Designing a minibinder against Campylobacter FliJ

A tyrosine stands out from a helix of the Campylobacter flagellar protein FliJ, offering a broad ring among charged neighbours. This helix is the target site for a 69-residue minibinder. All structures and binding outcomes here come from computed models of the complex, not from measurements.

Target sequence: MNNKFTQVVKVKEENVNKIELSLVKCKALDKELKRSMEAIIDELNLHRFPRGGSSADIKINLEEQKLLRDQKERIKERIILNQKEIVHYEFQHKKAYIELEKMKYLEQEETAKEIAKIKKQEAKDLDEIAVQRYSFMKDTK

Starting binder: SSSSSSSDADIEEFFSLLKKVAPEMSLEDIRIVLKAGRQAYKEGKSMAAVAKAYQENPEEAMKEFRKLQ

Predicted complex (target, then binder):
Amino acid sequence: MNNKFTQVVKVKEENVNKIELSLVKCKALDKELKRSMEAIIDELNLHRFPRGGSSADIKINLEEQKLLRDQKERIKERIILNQKEIVHYEFQHKKAYIELEKMKYLEQEETAKEIAKIKKQEAKDLDEIAVQRYSFMKDTK
Amino acid sequence: SSSSSSSDADIEEFFSLLKKVAPEMSLEDIRIVLKAGRQAYKEGKSMAAVAKAYQENPEEAMKEFRKLQ
């Protein structure tokens, strides 16, 4: 049975679901970026000690290290920004979850009021029928 | 529409109090308090009293709430 809260509950459920999906995506990205960071650190460790003896070999090694350090910094920035998004969505998730739960209780209370009202009217209708039957029987001798 | 609107008022007060403390709570703790509130609702007891217990002493209230089904 629908009441004034039924559609509100559906909208709030959709909002919670959207936030949960965004959190799943951000947490998956966090995991992916951290794996990329680990791979860059491993590659930097391979370049820590130049293997070539020529000045050209040493310069190439240092240039490769610089590129990897630059890439590491960009991934670090992405991790920080994504973690801020996670905190934002976690805050919004709590707010949306509490609001959804509130609307569910208000929906339940409104439904209970409607049912109680129907039962009250049914009891009145039955009492009126009984009074009519009593009056009819009293008039027949 | 009898004074059983006091039930609506109790629900509103519970959620008003919960919203005040929620920024400092984890989602897990919010779910535990909601479950304790649901238990009070099923038993015909005040939901708002559950939230007030948390406000007064969060650690002791959470110990009691974790024991609930």
């Amino acid at each position: 049975m629908n009441n004034k809260f039924t559609q509100v509950v559906k909208v709030k459920e959709e909002n919670v679901n959207k936030i949960e999906l965004s959190l799943v995506k951000c947490k998956a990205l966090d995991k992916e970026l951290k794996r990329s960071m680990e791979a860059i650190i491993d590659e930097l460790n391979l370049h820590r000690f130049p293997r070539g003896g020529s000045s050209a070999d040493i310069k190439i090694n240092l240039e490769e290290q610089k590129l990897l350090r630059d890439q590491k910094e960009r991934i670090k920035e992405r991790i920080i920004l994504n973690q801020k998004e996670i905190v934002h969505y976690e805050f919004q998730h709590k707010k949306a979850y509490i609001e959804l739960e509130k609307m569910k209780y208000l929906e339940q209370e409104e439904t209970a009021k409607e049912i109680a009202k129907i039962k009250k009217q049914e009891a009145k209708d039955l009492d009126e029928i009984a009074v009519q039957r009593y009056s009819f029987m009293k008039d027949t001798k | 529409s009898s004074s059983s609107s006091s039930s609506d008022a109790d629900i509103e007060e519970f959620f008003s109090l919960l919203k005040k403390v929620a920024p400092e709570m984890s989602l897990e703790d919010i779910r535990i308090v909601l479950k304790a509130g649901r238990q009070a609702y099923k038993e015909g007891k005040s939901m708002a009293a559950v939230a007030k217990a948390y406000q007064e002493n969060p650690e002791e209230a959470m110990k009691e709430f974790r024991k609930l089904q």

The tyrosine is the target's Tyr105, and the site runs from His93 to Lys113. The binder meets it mainly with its first and second helices. Each variant makes one substitution in the current lead, initially the starting binder, and is compared with that lead.

Might Phe15Leu make this a weaker binder? Prediction: yes, far weaker. Phe15, in the binder's first helix, rests against the target's Ile98, Glu101, Lys102 and Tyr105. With leucine, no reliable arrangement of the complex emerges. Leucine is also hydrophobic, so the ring's size and flat shape probably matter.

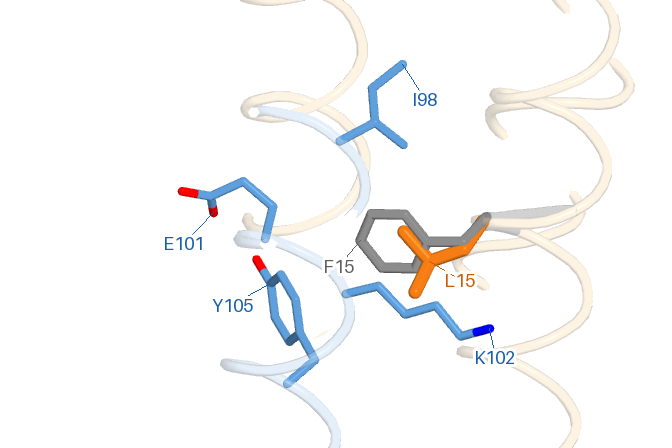
Phe15Leu overlaid on the earlier pose near target Ile98, Glu101, Lys102 and Tyr105, with the old side chain gray, the new one orange and target residues blue. Throughout, dashed lines are the polar contacts of just the one model drawn; the text follows the consensus of the predictions, so the two can differ.

Before Asp8Ser goes on an order sheet, does it hurt binding? Prediction: no, it helps. Asp8, early in the first helix, forms a salt bridge with the target's Lys113 but sits close to the negative Glu109. Neutral serine only grazes them, and relief from repulsion appears to outweigh the lost bridge. This variant becomes the current lead.

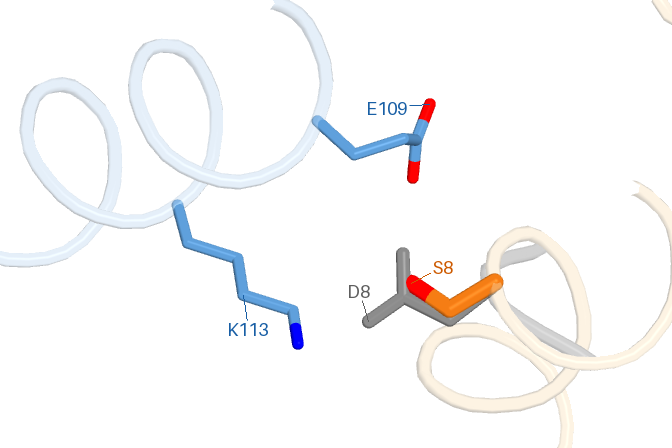
Asp8Ser beside target Glu109 and Lys113.

Does Tyr41Lys tend to improve or spoil binding? Prediction: it seems to do neither. Tyr41, in the second helix, lies against the target's Tyr105 and Glu109 and hydrogen bonds to the latter. Lysine forms a salt bridge with Glu109 instead, while binder Ile11 gains contact with target Leu106 and binder Leu34 gains a backbone hydrogen bond to Tyr105. The trade looks even, and Tyr41 stays.

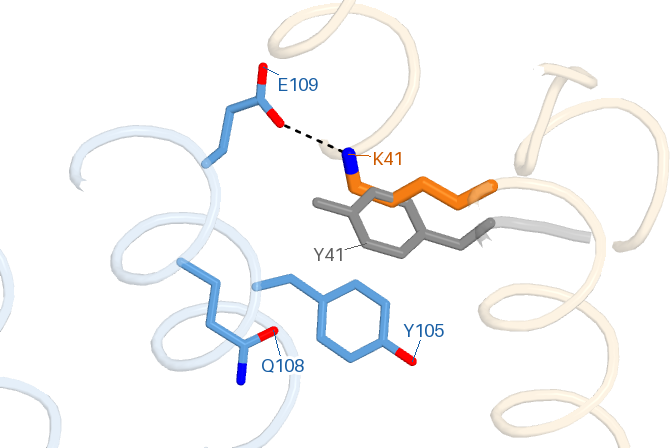
Tyr41Lys with target Tyr105, Gln108 and Glu109.

Is the Ile11Val variant a poorer binder than the current lead? Prediction: yes, it is poorer. Ile11, in the first helix, nestles against the target's Tyr105 and Glu109. With valine the binder docks differently, and this residue meets target Ile60. Being one carbon shorter may loosen the original fit, so isoleucine remains.

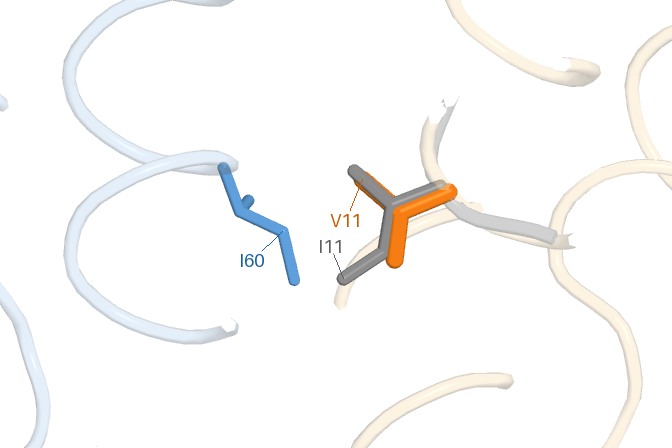
Ile11Val near target Ile60, with the earlier binder overlaid on the variant's pose.

Could you tell me whether Met47His weakens binding? Prediction: yes, it does. Met47 reaches the target's Tyr105 from the third helix. Histidine keeps that contact, and binder Arg38 gains a backbone hydrogen bond to Tyr105. However, binder Tyr41 no longer lies snugly against Tyr105 or Glu109, and binder Ile11 loses Glu109. The polar ring seems to unsettle nearby packing, and it is not kept.

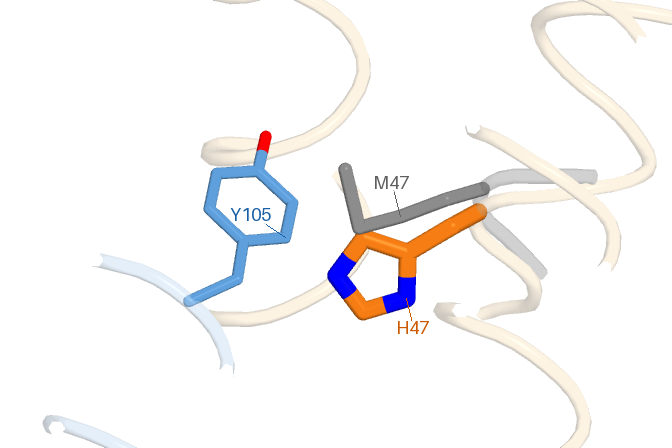
Met47His beside target Tyr105.

Would ordering Arg31Leu cost any binding? Prediction: no, it is essentially neutral. Arg31, in the second helix, leans on the target's Tyr97. The leucine variant adopts another pose, with this residue against target Glu43, so the tie does not show that leucine suits the original site. Arg31 stays.

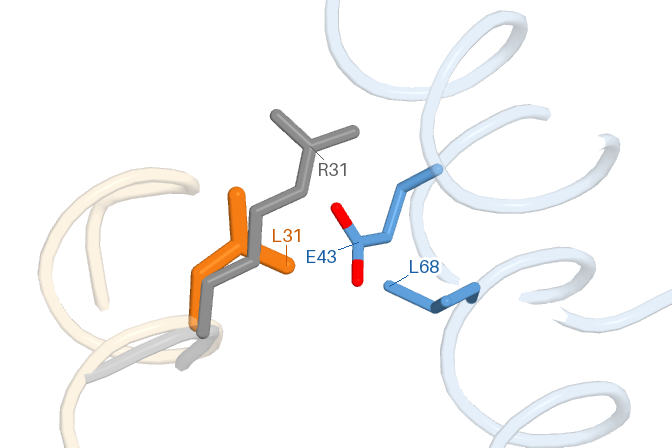
Arg31Leu near target Glu43 and Leu68, with the earlier binder overlaid on the variant's pose.

Is Phe15Tyr likely to improve binding or spoil it? Prediction: it spoils it badly. Tyrosine keeps phenylalanine's contacts with target Glu101 and Lys102 but not those with Ile98 and Tyr105. The binder's Ser7 and Ile11 lose their hold on Glu109, and its Ala22 loses a backbone hydrogen bond to Lys94, although its Ile30 and Arg31 make new interactions with Tyr97. The added hydroxyl probably fits poorly in a closely packed spot. Phe15 stays.

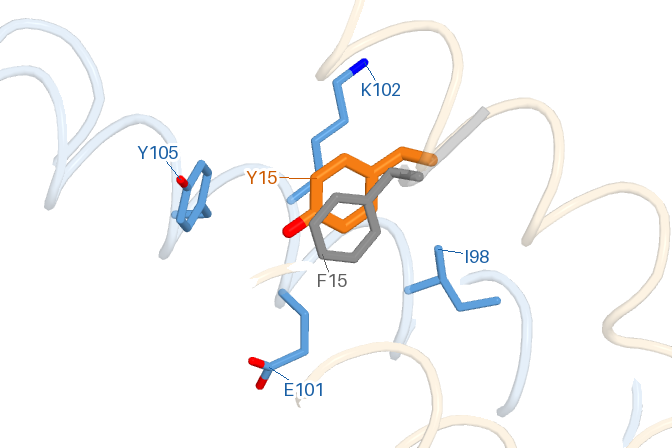
Phe15Tyr among target Ile98, Glu101, Lys102 and Tyr105.

With Ser8 now in place, is Phe15Leu a poorer binder than the current lead? Prediction: yes, much poorer. The ring that spans target Ile98 to Tyr105 is removed, and again the complex has no dependable model. Alongside the tyrosine result, this suggests a need for both an aromatic shape and a nonpolar tip. The lead is unchanged.

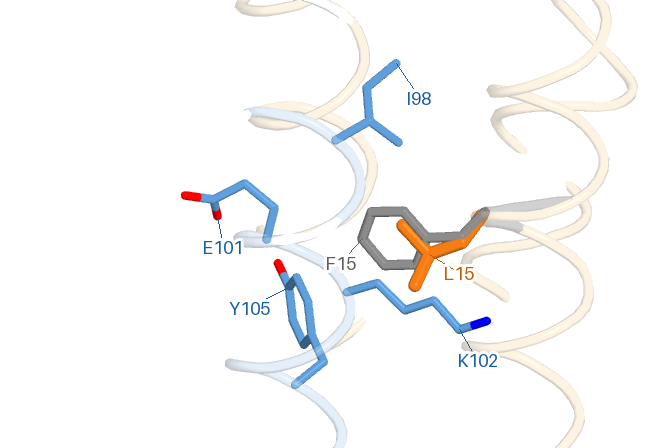
Phe15Leu overlaid on the earlier pose near target Ile98, Glu101, Lys102 and Tyr105.

I wonder, does Ile30Ala make a weaker binder? Prediction: yes, far weaker. Ile30, in the second helix, sits against the target's Lys94 and Ile98. With alanine, no convincing docking is found. A lone methyl group presumably cannot supply the same hydrophobic bulk, and isoleucine is retained.

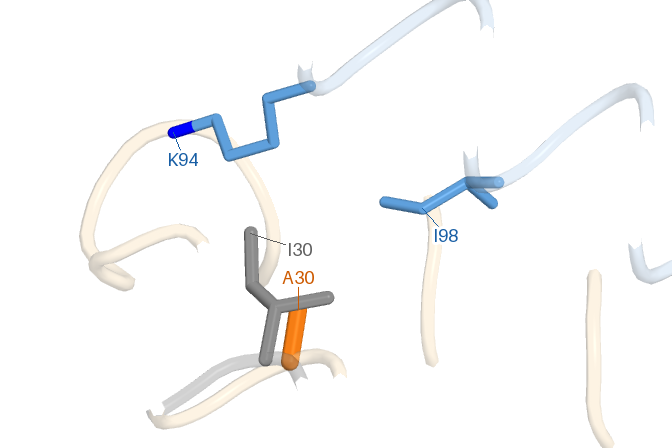
Ile30Ala with target Lys94 and Ile98.

Before ordering Leu34Pro, should we expect binding to suffer? Prediction: yes, severely. Leu34 touches the target's Tyr97 and Glu101 from the middle of the second helix, whereas the proline variant yields no trustworthy complex. Proline lacks the backbone amide hydrogen that a helix needs, so distortion may matter as much as the lost side chain. Leu34 stays.

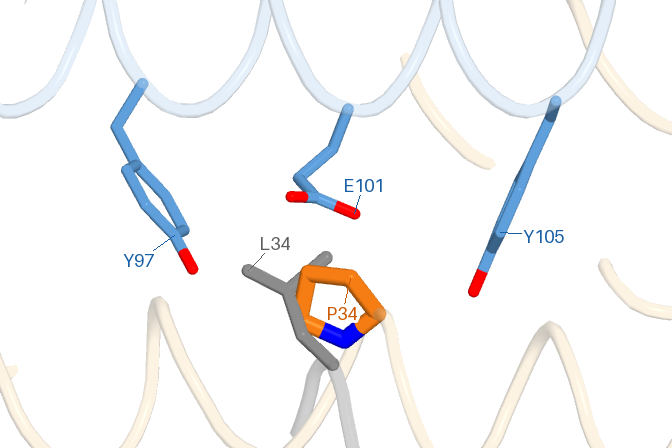
Leu34Pro with target Tyr97, Glu101 and Tyr105.

Does Leu27Phe tend to help or harm binding? Prediction: it helps. Leu27, at the start of the second helix, contacts the target's Lys94 and Tyr97. Phenylalanine keeps these partners and also reaches His93, its broad ring plausibly covering more of this aromatic end of the site. The variant, now Asp8Ser/Leu27Phe, becomes the current lead.

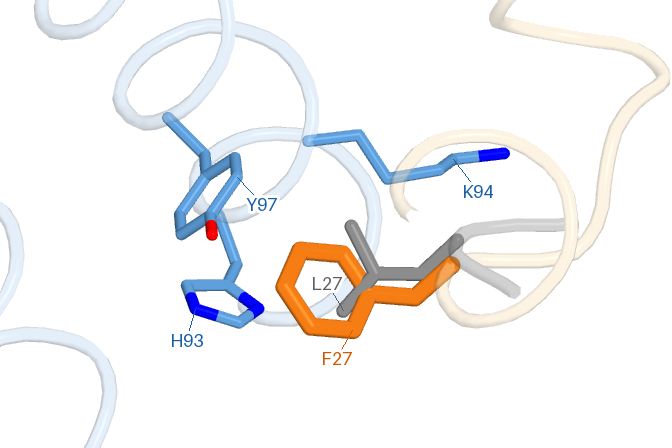
Leu27Phe beside target His93, Lys94 and Tyr97.

Is the Glu12Pro variant poorer than the current lead? Prediction: yes, by a wide margin. Glu12, in the first helix, forms a salt bridge with the target's Lys102. With proline the binder shifts to another pose, where this residue only brushes target Lys59. The lost charge and a disturbed helix could each be responsible. Glu12 stays.

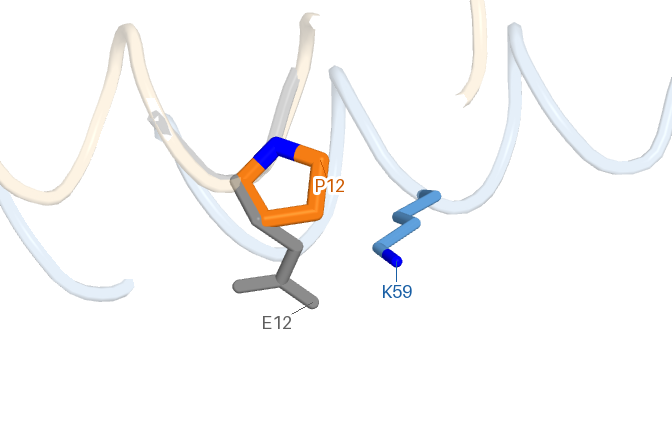
Glu12Pro near target Lys59, with the earlier binder overlaid on the variant's pose.

Might Arg38Asn weaken the binder? Prediction: no, it is about equivalent. Arg38, in the second helix, lies against the target's Tyr105 and hydrogen bonds to it. Asparagine does both as well, suggesting that arginine's length and charge are dispensable. The lead keeps Arg38.

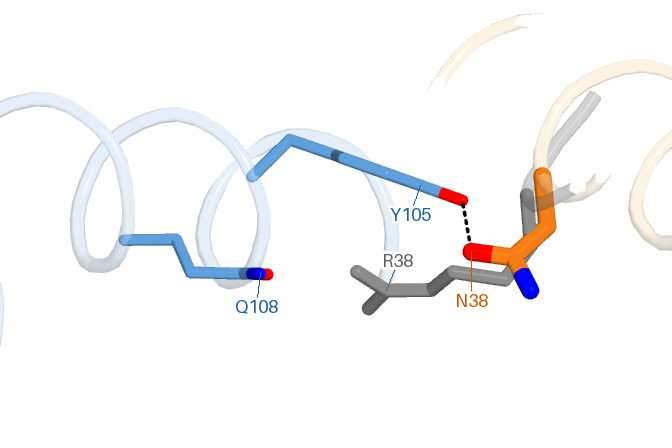
Arg38Asn with target Tyr105 and Gln108.

If Ala22Tyr goes on the order sheet, does binding suffer? Prediction: no, it is essentially unchanged. Ala22, near the end of the first helix, makes a backbone hydrogen bond to the target's Lys94. Tyrosine preserves it and settles against target Phe91, Lys94, Lys95 and Ile98, but binder Lys19 loses contact with Ile98. That loss may offset the gain, and alanine stays.

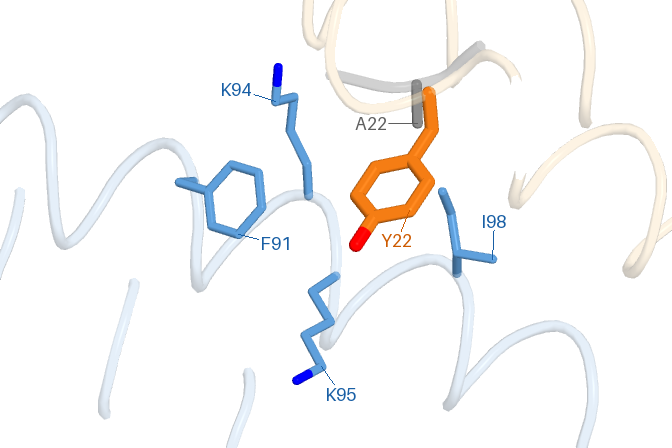
Ala22Tyr among target Phe91, Lys94, Lys95 and Ile98.

Would you expect Ile30Gln to improve or spoil binding? Prediction: it spoils it greatly. Isoleucine's contacts with target Lys94 and Ile98 vanish as the binder relocates, leaving glutamine only faintly in touch with target Leu67, Leu68, Gln71 and Arg74. Since small alanine and polar glutamine both fare badly, the position seems to need bulk that is nonpolar. Ile30 remains.

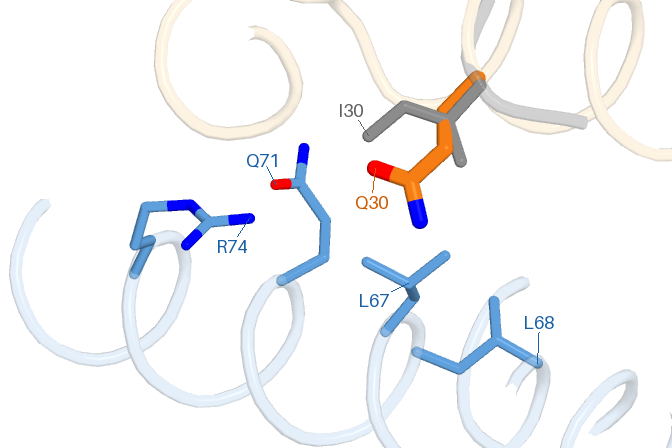
Ile30Gln near target Leu67, Leu68, Gln71 and Arg74, with the earlier binder overlaid on the variant's pose.

Is Arg38Glu a poorer binder than the current lead? Prediction: no, an equivalent one. Glutamate reverses the charge and gives up arginine's hydrogen bond and close contact with the target's Tyr105, which it merely skims. These interactions apparently contribute little, and the lead stays as it is.

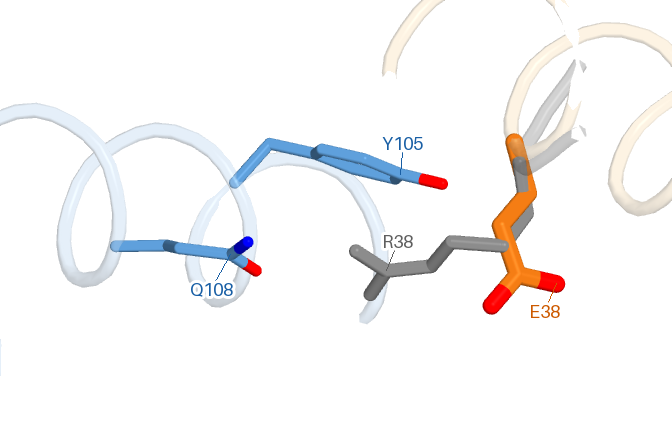
Arg38Glu with target Tyr105 and Gln108.

Can you tell me whether Met47Ile makes a weaker binder? Prediction: not weaker, just equivalent. Isoleucine rests against the target's Tyr105 as methionine does, and binder Gly37 gains a backbone hydrogen bond to that tyrosine. Taken with histidine, this suggests a preference for a nonpolar aliphatic side chain. Met47 is retained.

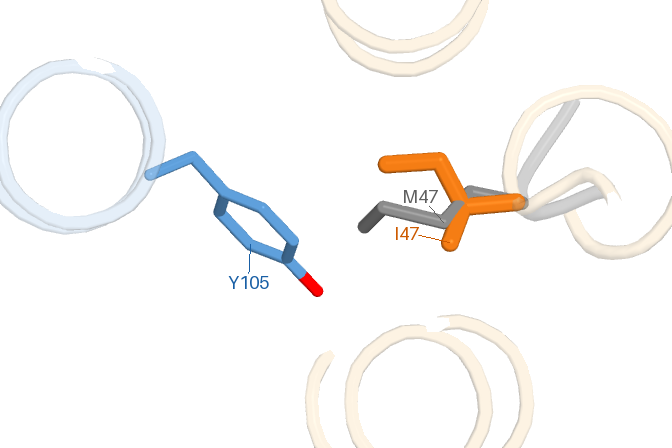
Met47Ile beside target Tyr105.

The best design overall is Asp8Ser/Leu27Phe. It is predicted to bind far better than the starting binder, with a confidently modelled interface.

Final binder: SSSSSSSSADIEEFFSLLKKVAPEMSFEDIRIVLKAGRQAYKEGKSMAAVAKAYQENPEEAMKEFRKLQ

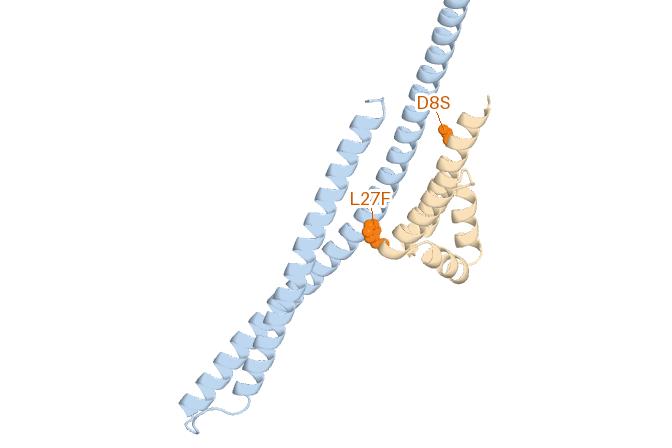
The whole final complex, with the target pale blue, the binder pale orange and the side chains that differ from the start as orange spheres.

For this target, the predictions favor a hydrophobic binder face laid along the helix from His93 to Glu109. At its centre they favor phenylalanine at binder position 15, spanning target Ile98 to Tyr105, and isoleucine at 30, against Lys94 and Ile98. Around these they favor isoleucine at 11 and methionine or isoleucine at 47 beside Tyr105, and phenylalanine at 27 against His93, Lys94 and Tyr97. Leu34 and the salt-bridging Glu12 are worth keeping, though each is compared only with proline.

At the edges, the predictions favor neutral serine over aspartate at binder position 8, near the target's Glu109. Position 38 accepts varied polar side chains, 41 accepts tyrosine or lysine, and 22 accepts alanine or tyrosine. They advise against shrinking the side chains at 11, 15 or 30, adding polarity at 15, 30 or 47, and placing proline within the contact helices.